# Substitutions in a minibinder against a bacterial DUF3108 domain-containing protein

The target was a bacterial DUF3108 domain-containing protein. Its site combined methionine-rich helices, a proline-rich stretch and neighbouring strands into a largely nonpolar surface with a few acidic residues.

Target sequence: MKSLRMIIALVFLCMWQKLPAAEQQMDMEAMMRWGSADVIHYHIVGVYQAQTNVIGGANAIGYADVTDRVTIDLKWKLSESQLVGQPVFLNEKSAFSNLRDYEPKCLPPKLKGEYEHFELLGIKDGLGGVLELQVQTKYPAAEVVQFCTGKFKTVPARVKTEPVELVVPSPVMFGMPLPESDNLRISKDKKSMIHKKDGWTWTFTPTLESNK

Starting 75-residue minibinder: MKKKRLAKIKKNGKKIEMDLVKYSDGTYSIVIRVFLNDSDEPAEVVESPLFQKDKLLAVYSKQNVIFFRLMKKYF

The predicted pose of the binder on its target:
Amino acid sequence: MKSLRMIIALVFLCMWQKLPAAEQQMDMEAMMRWGSADVIHYHIVGVYQAQTNVIGGANAIGYADVTDRVTIDLKWKLSESQLVGQPVFLNEKSAFSNLRDYEPKCLPPKLKGEYEHFELLGIKDGLGGVLELQVQTKYPAAEVVQFCTGKFKTVPARVKTEPVELVVPSPVMFGMPLPESDNLRISKDKKSMIHKKDGWTWTFTPTLESNK
Amino acid sequence: MKKKRLAKIKKNGKKIEMDLVKYSDGTYSIVIRVFLNDSDEPAEVVESPLFQKDKLLAVYSKQNVIFFRLMKKYF
Repeated sequence: MKSLRMIIALVFLCMWQKLPAAEQQMDMEAMMRWGSADVIHYHIVGVYQAQTNVIGGANAIGYADVTDRVTIDLKWKLSESQLVGQPVFLNEKSAFSNLRDYEPKCLPPKLKGEYEHFELLGIKDGLGGVLELQVQTKYPAAEVVQFCTGKFKTVPARVKTEPVELVVPSPVMFGMPLPESDNLRISKDKKSMIHKKDGWTWTFTPTLESNK
Repeated sequence: MKKKRLAKIKKNGKKIEMDLVKYSDGTYSIVIRVFLNDSDEPAEVVESPLFQKDKLLAVYSKQNVIFFRLMKKYF
């Protein structure tokens, strides 16, 4: 008697939760608004928060927490999926913290000063709906105690410069079903598209060109 | 060849379907088909270039613009 009532209630809740909601519906108003646009403005925020290895001494290095934040403002030609003009960007934050040895008993590595982990150097059109970001990843010099021996070794700073692709999503997606993926979603306020890649979270907030 | 529905709209005997197609060589295409008058034969087909999986978001973004233009053209 108790189990039958619970089974009926559970089945009802499951059926009710399976009812089609608006989650897969197209939003025609959003499609018309964004699909008719010629050139849009994007405000783009990149955030990286992760644990990373310190470069320069695999035998004696540990890891640190990193926090990077960059903003990009640009114009985007929707029909061409192209960058318009020169983007503006700002390296807002980049820091290492909480250095630790791989071996918990060892003294943690000690940074020689405070260094930036990440720097965006430039942006250009990567063709095919992407931006090519020229980025620099930096690993500061550090003092390490190798294998808890009490000997100090200075690990030099290292710098790596490389191109990175950033896909620029179309704001027509505000009116379209999203592909099944953990790496692209629409914000709750429906003003932003959020794309996760390689530990980065990129938030794209489009606005229409102002009217005359 | 495998096919996954990405989007569909149907109104007044007209239908536009957008599908992700995976080919046997591991490449993909996003294909939009327009159907009129309840016909099983598409009136227009727009296929993306073939692409590798890591380009899905970029190709989907472009195909969404095309889907909108086809919707305006026929609806």

The starting binder met the site mainly through its helix, which reached from target V167 and H195 to target M28, M31 and M32, with further contacts from its first strand. All complexes were modelled, so both structures and binding outcomes are predictions rather than measurements. Each candidate was made from and compared with the baseline, the best design up to that point.

## A7→L and F67→Y

Combining A7→L in the first strand with F67→Y in the helix was predicted to be very harmful, and neither was kept. Binder L7 retained alanine's contact with target P177 and also reached M26 and M176. Binder F67 had rested against target M26, M31 and M176, whereas tyrosine only grazed M26 and M176. A hydroxyl may be poorly suited to this methionine cluster, or leucine may have competed for the same space; the two effects were not separated.

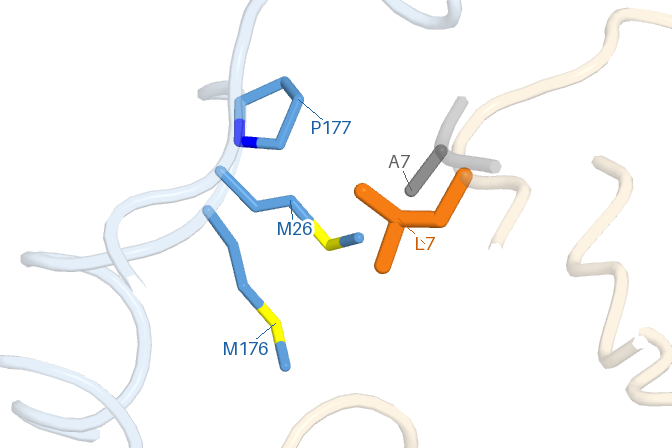
Binder A7→L, with the old side chain in gray, the new one in orange, and target M26, M176 and P177 in blue. Throughout, dashed lines are the polar contacts of just the one model drawn; the description keeps to bonds found in a majority of the models.

## L6→V and N64→S

The candidate carrying L6→V in the first strand and N64→S in the helix was expected to be a stronger binder and became the baseline. Binder position 6 only brushed target P177, before and after. Serine at position 64 kept asparagine's contact with target M176 but gave up V172, while binder M18 gained contact with target M176. The smaller side chain may have eased the fit around this methionine, although neither substitution can be credited alone.

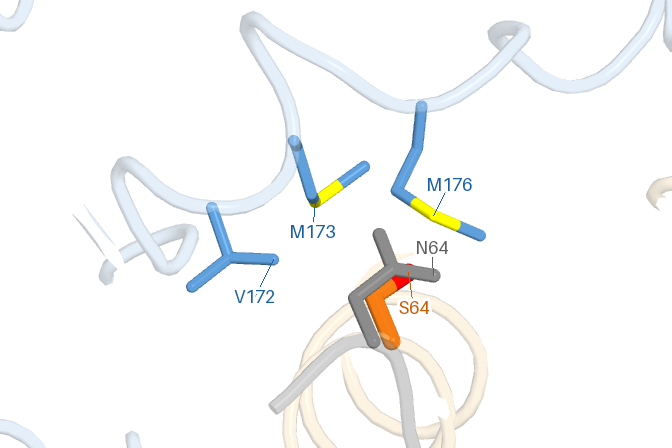
Binder N64→S with target V172, M173 and M176.

## Y60→L and S64→V

Two helix substitutions, Y60→L and S64→V, were together expected to reduce affinity sharply and were discarded. Binder Y60 had lain against target M173 and P179 and hydrogen-bonded to the backbone of P177. Leucine, which lacks both ring and hydroxyl, made only glancing contact with target M173 and L178. Binder V64 added target V172 and M173 to the existing M176 contact, so a plausible reading is that extra nonpolar contact could not replace the tyrosine's interactions.

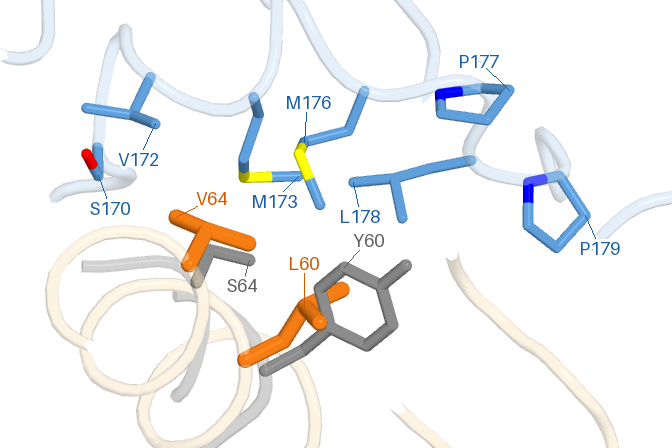
Binder Y60→L and S64→V with target V172, M173, M176, P177 and P179.

## V6→M

On its own, V6→M in the first strand was predicted to be helpful, and it joined N64→S in the baseline. Methionine, like valine, merely skimmed target P177, so its direct contacts did not explain the gain.

The differences lay mostly along the helix. Binder S61 gained a hydrogen bond to the backbone of target V168, binder V65 met target L78, and binder F68 reached target S36. Binder M18, L57 and K72 lost contact with target M176, M173 and M32, respectively. The benefit may therefore have come from a small change in how the helix was seated.

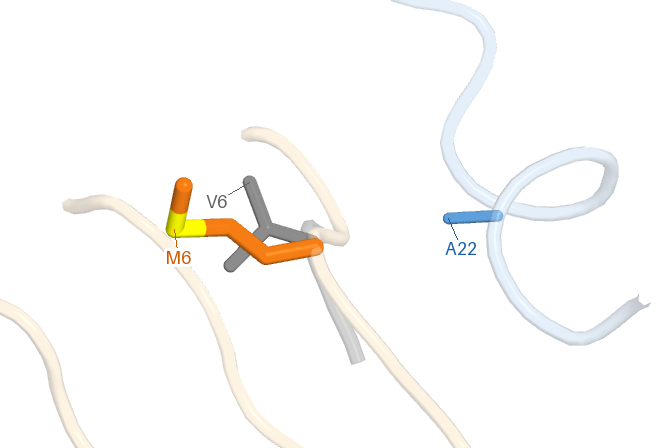
Binder V6→M with target A22.

## L56→Y

The helix substitution L56→Y was expected to give a weaker binder and was not retained. Leucine had been at the fringe of target P179, S181 and D182, and tyrosine settled more firmly against P179. However, binder S61 lost its hydrogen bond to target V168, and binder K62 and V65 parted from target G128 and L78. Accommodating the ring apparently cost more along the helix than it returned locally.

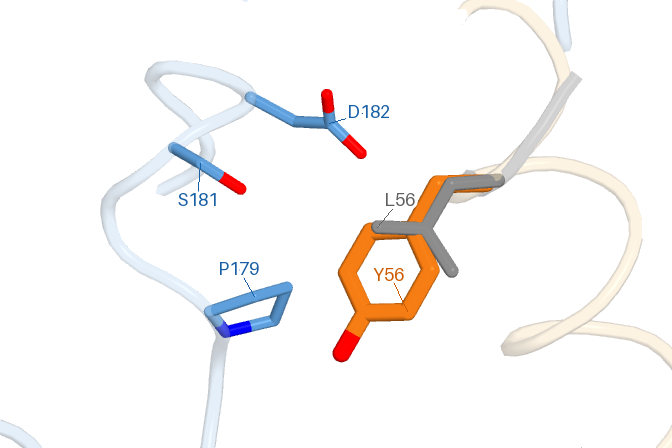
Binder L56→Y with target P179, S181 and D182.

## V59→A

V59→A, also in the helix, was predicted to be harmless but offered no advantage, so the baseline stood. Neither side chain made lasting contact with the target, which probably explains why a smaller residue was tolerated.

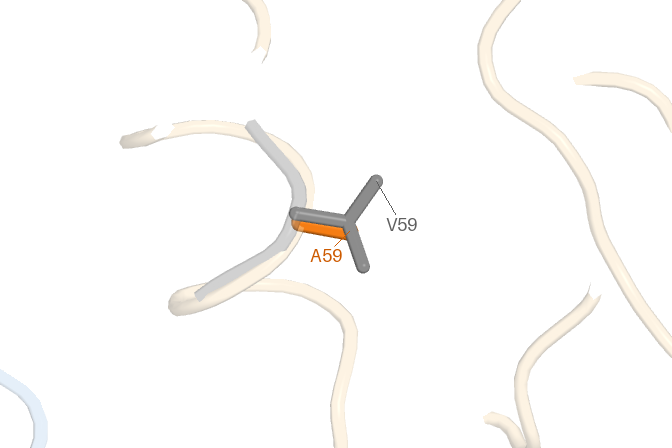
Binder V59→A, with no target residue near enough to be drawn.

## N12→D

The loop substitution N12→D was expected to leave affinity about the same and was not adopted. Neither asparagine nor aspartate engaged the target, and the new negative charge presumably lay too far away to matter.

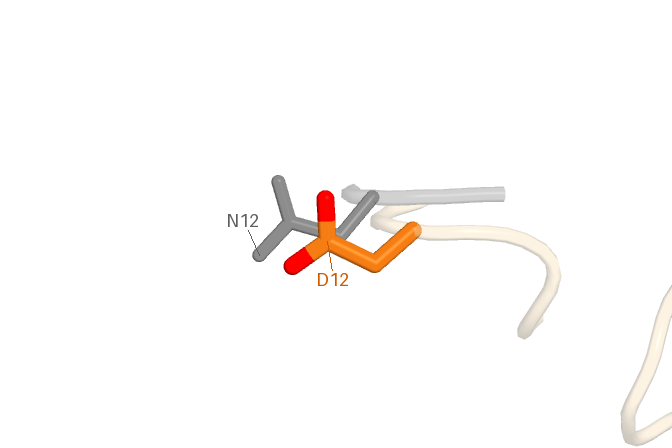
Binder N12→D, with no target residue within drawing range.

## P49→E and L56→Y

Pairing P49→E in a loop with L56→Y in the helix was predicted to be strongly harmful, and the baseline was kept. Binder Y56 again met target P179, and the same interactions with target V168, G128 and L78 disappeared, despite new contacts elsewhere with target M26, M173 and M176. Binder position 49 stayed off the interface. Since the pair fared worse than L56→Y alone, P49→E probably added a penalty, perhaps by removing proline's restraint on the loop.

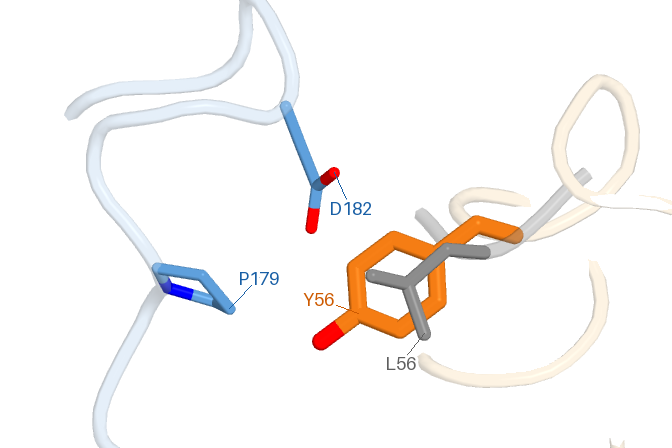
Binder L56→Y with target P179 and D182, the old binder superimposed on the new pose.

## S61→M

With S61→M in the helix, the candidate was expected to be a much weaker binder and was rejected. Serine had sat against target P169 and hydrogen-bonded to the backbone of V168 and S170. Methionine touched target V167, P169, M173 and L184 but formed neither bond. Binder L57 exchanged target V167 for L184, and contacts with target L78 and S36 were lost. This stretch of exposed backbone appeared to need a small polar partner, even amid nonpolar neighbours.

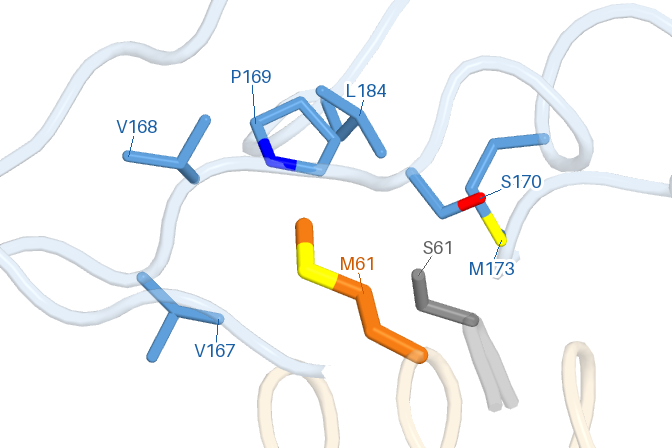
Binder S61→M with target V167, V168, P169, S170, M173 and L184.

## F68→D

F68→D in the helix was expected to reduce affinity, so phenylalanine stayed. Its ring had covered target M31, M32, G35 and S36, whereas aspartate reached only M31. A new hydrogen bond from binder K72 to the backbone of target G35 did not make up the difference. Lost nonpolar contact and the cost of placing a charge beside methionine were the likely causes.

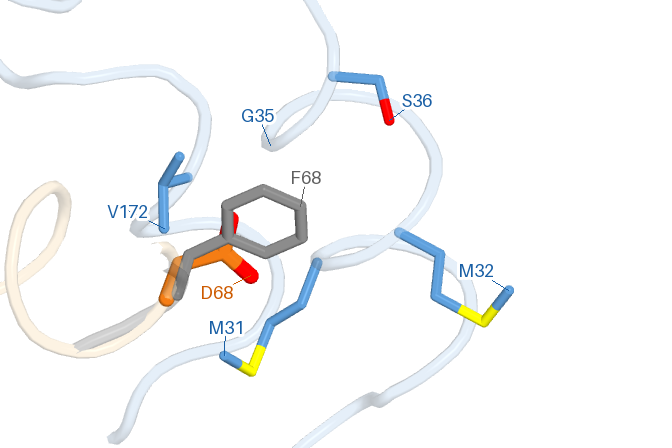
Binder F68→D with target M31, M32, G35, S36 and V172.

## K11→Y

In the first strand, K11→Y was predicted to be neutral and was not carried forward. Neither residue held a contact with the target. Binder S61 lost its contact with target P169 but kept its hydrogen bonds, consistent with those bonds being its more important contribution.

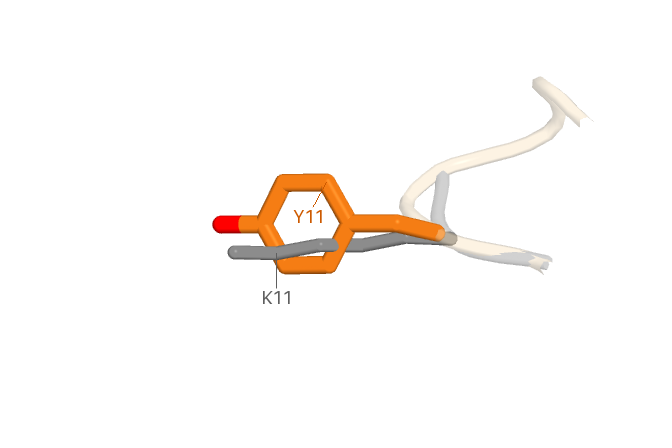
Binder K11→Y, the old binder superimposed on the new pose, with no target residue close enough to show.

## R5→Q and L57→M

Together, R5→Q in the first strand and L57→M in the helix were predicted to be harmful, and both were dropped. Binder position 5 lost a faint contact with target A22. Methionine at position 57 retained leucine's partners, target V167 and H195, and added P169 and L184. The broader contact did not explain the decline; a more flexible side chain may cost more to hold in place, but this candidate did not isolate that effect.

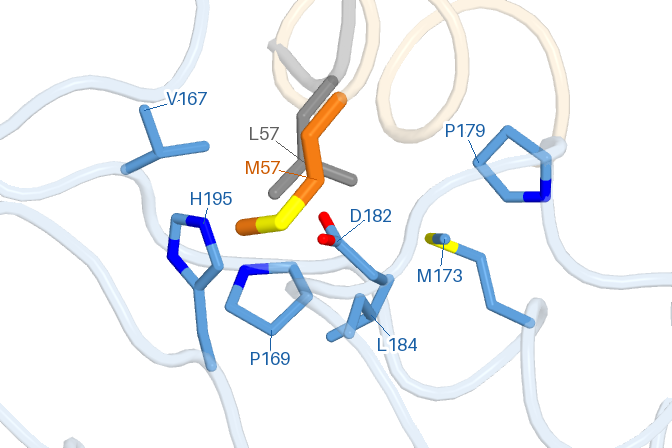
Binder L57→M with target residues including V167, P169, L184 and H195.

## R5→V

For R5→V alone, no appreciable change in affinity was expected, and the baseline remained. Valine also gave up the faint contact with target A22, suggesting that it was dispensable. This pointed indirectly to L57→M as the liability in the preceding candidate, although glutamine at binder position 5 was never tested alone.

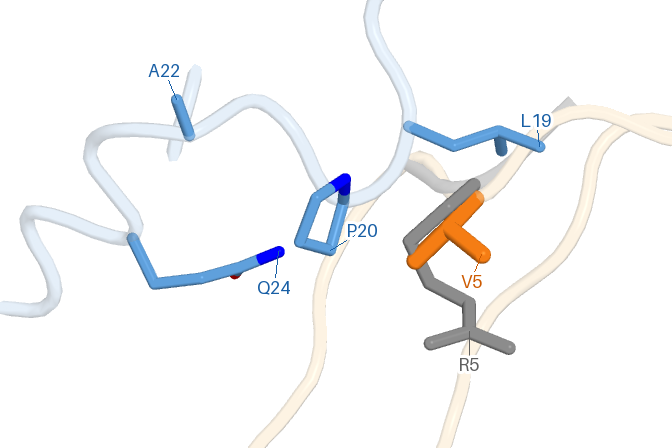
Binder R5→V with target L19, P20, A22 and Q24.

## E17→Q

E17→Q in the second strand was predicted to be harmless, without displacing the baseline. Neither the acid nor its neutral amide had a persistent target partner, so the charge appeared unimportant to the interface.

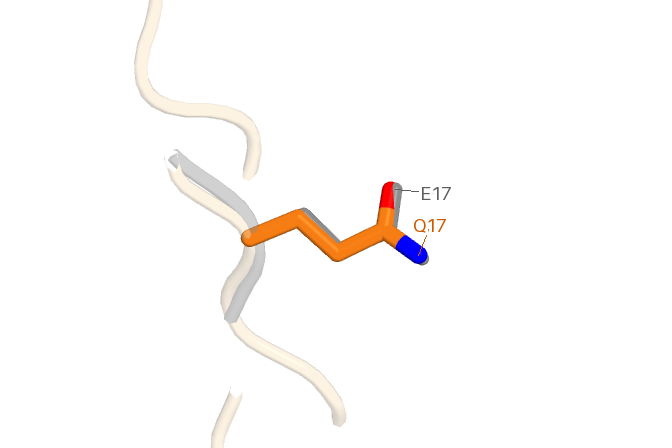
Binder E17→Q, with no target residue near enough to appear.

## M6→L and R69→N

The candidate combining M6→L in the first strand with R69→N in the helix was expected to be a weaker binder and was set aside. Binder position 6 remained marginal to target P177, and position 69 lost a slight contact with target S79. Binder V65 and F68 also lost target L78 and S36, contacts that had appeared with V6→M. Removing the methionine may have undone that seating of the helix, though R69→N could also have contributed.

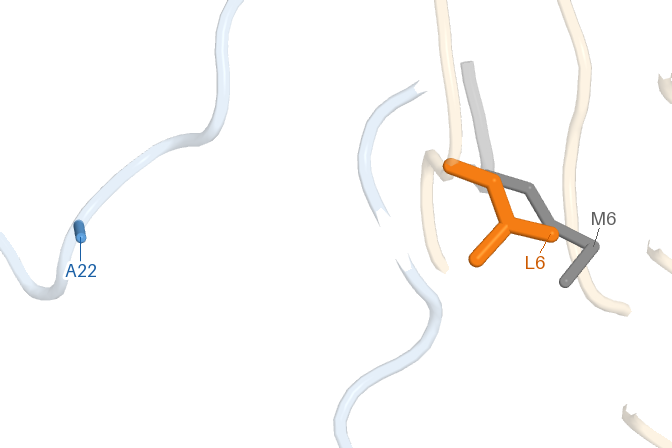
Binder M6→L with target A22.

## M71→W

Near the end of the helix, M71→W left predicted affinity essentially unchanged and was not kept. Methionine had contacted target M28 and M31; tryptophan contacted M28 and M32, while binder A7 lost target P177. This part of the site seemed to accept either large nonpolar side chain, with one methionine partner traded for another.

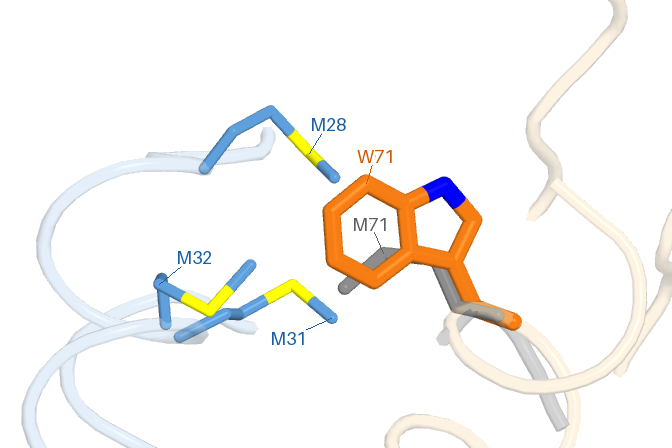
Binder M71→W with target M28, M31 and M32.

## F35→Y and L57→F

F35→Y in the third strand and L57→F in the helix were jointly expected to reduce affinity, and neither was retained. Binder position 35 had no stable target contact in either form. Binder F57 kept target V167 and H195 and extended to P169, M173, L184 and M193. Meanwhile, the hydrogen bond to target V168 and the contacts with L78 and S36 were lost. The bulkier ring may have shifted the helix, although an effect of F35→Y could not be excluded.

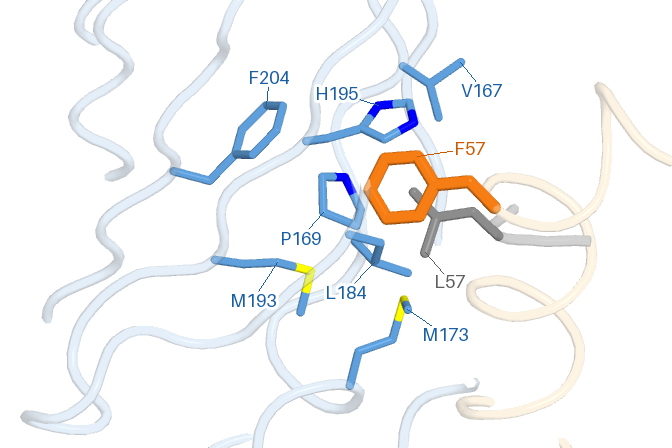
Binder L57→F with target V167, P169, M173, L184, M193, H195 and F204.

## L6→M and N64→S in the final design

The best design was the candidate produced by V6→M. It differed from the start by L6→M and N64→S and was expected to be a much stronger binder, with a confidently modelled interface.

Final sequence: MKKKRMAKIKKNGKKIEMDLVKYSDGTYSIVIRVFLNDSDEPAEVVESPLFQKDKLLAVYSKQSVIFFRLMKKYF

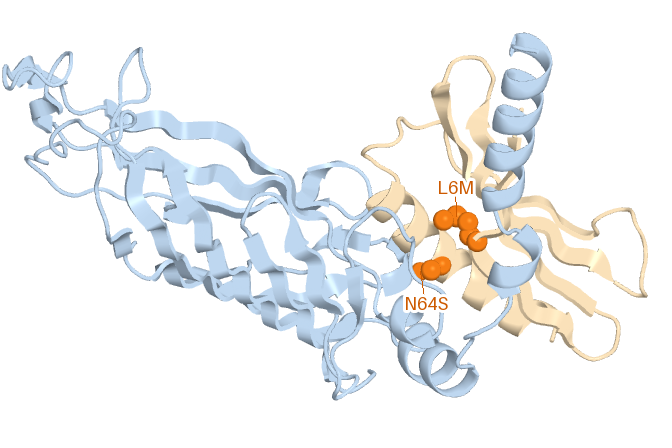
The final complex, with the target in pale blue, the binder in pale orange, and binder M6 and S64 as orange spheres.

The predictions favored a largely nonpolar binder helix that also hydrogen-bonds to the target backbone. Binder position 61 called for a small polar residue, serine, facing target V168 and S170. Tyrosine appeared to suit binder position 60, offering a ring to target M173 and P179 and a hydroxyl to P177. The target's methionine cluster was matched by phenylalanine at binder position 68, probably also at 67, and by methionine or tryptophan at 71.

Methionine was favored at binder position 6, apparently for an indirect effect, while support for serine at 64 and leucine at 57 came only from paired substitutions. Salt bridges from binder K4 and K55 to target E180 and E165 were present in both starting and final designs but were not tested.

The predictions argued against removing the backbone hydrogen bonds, placing aspartate at binder position 68, or introducing an aromatic ring at 56 and probably 57. Single substitutions away from the interface made little difference. Added local contact repeatedly failed to help when interactions elsewhere along the helix were lost.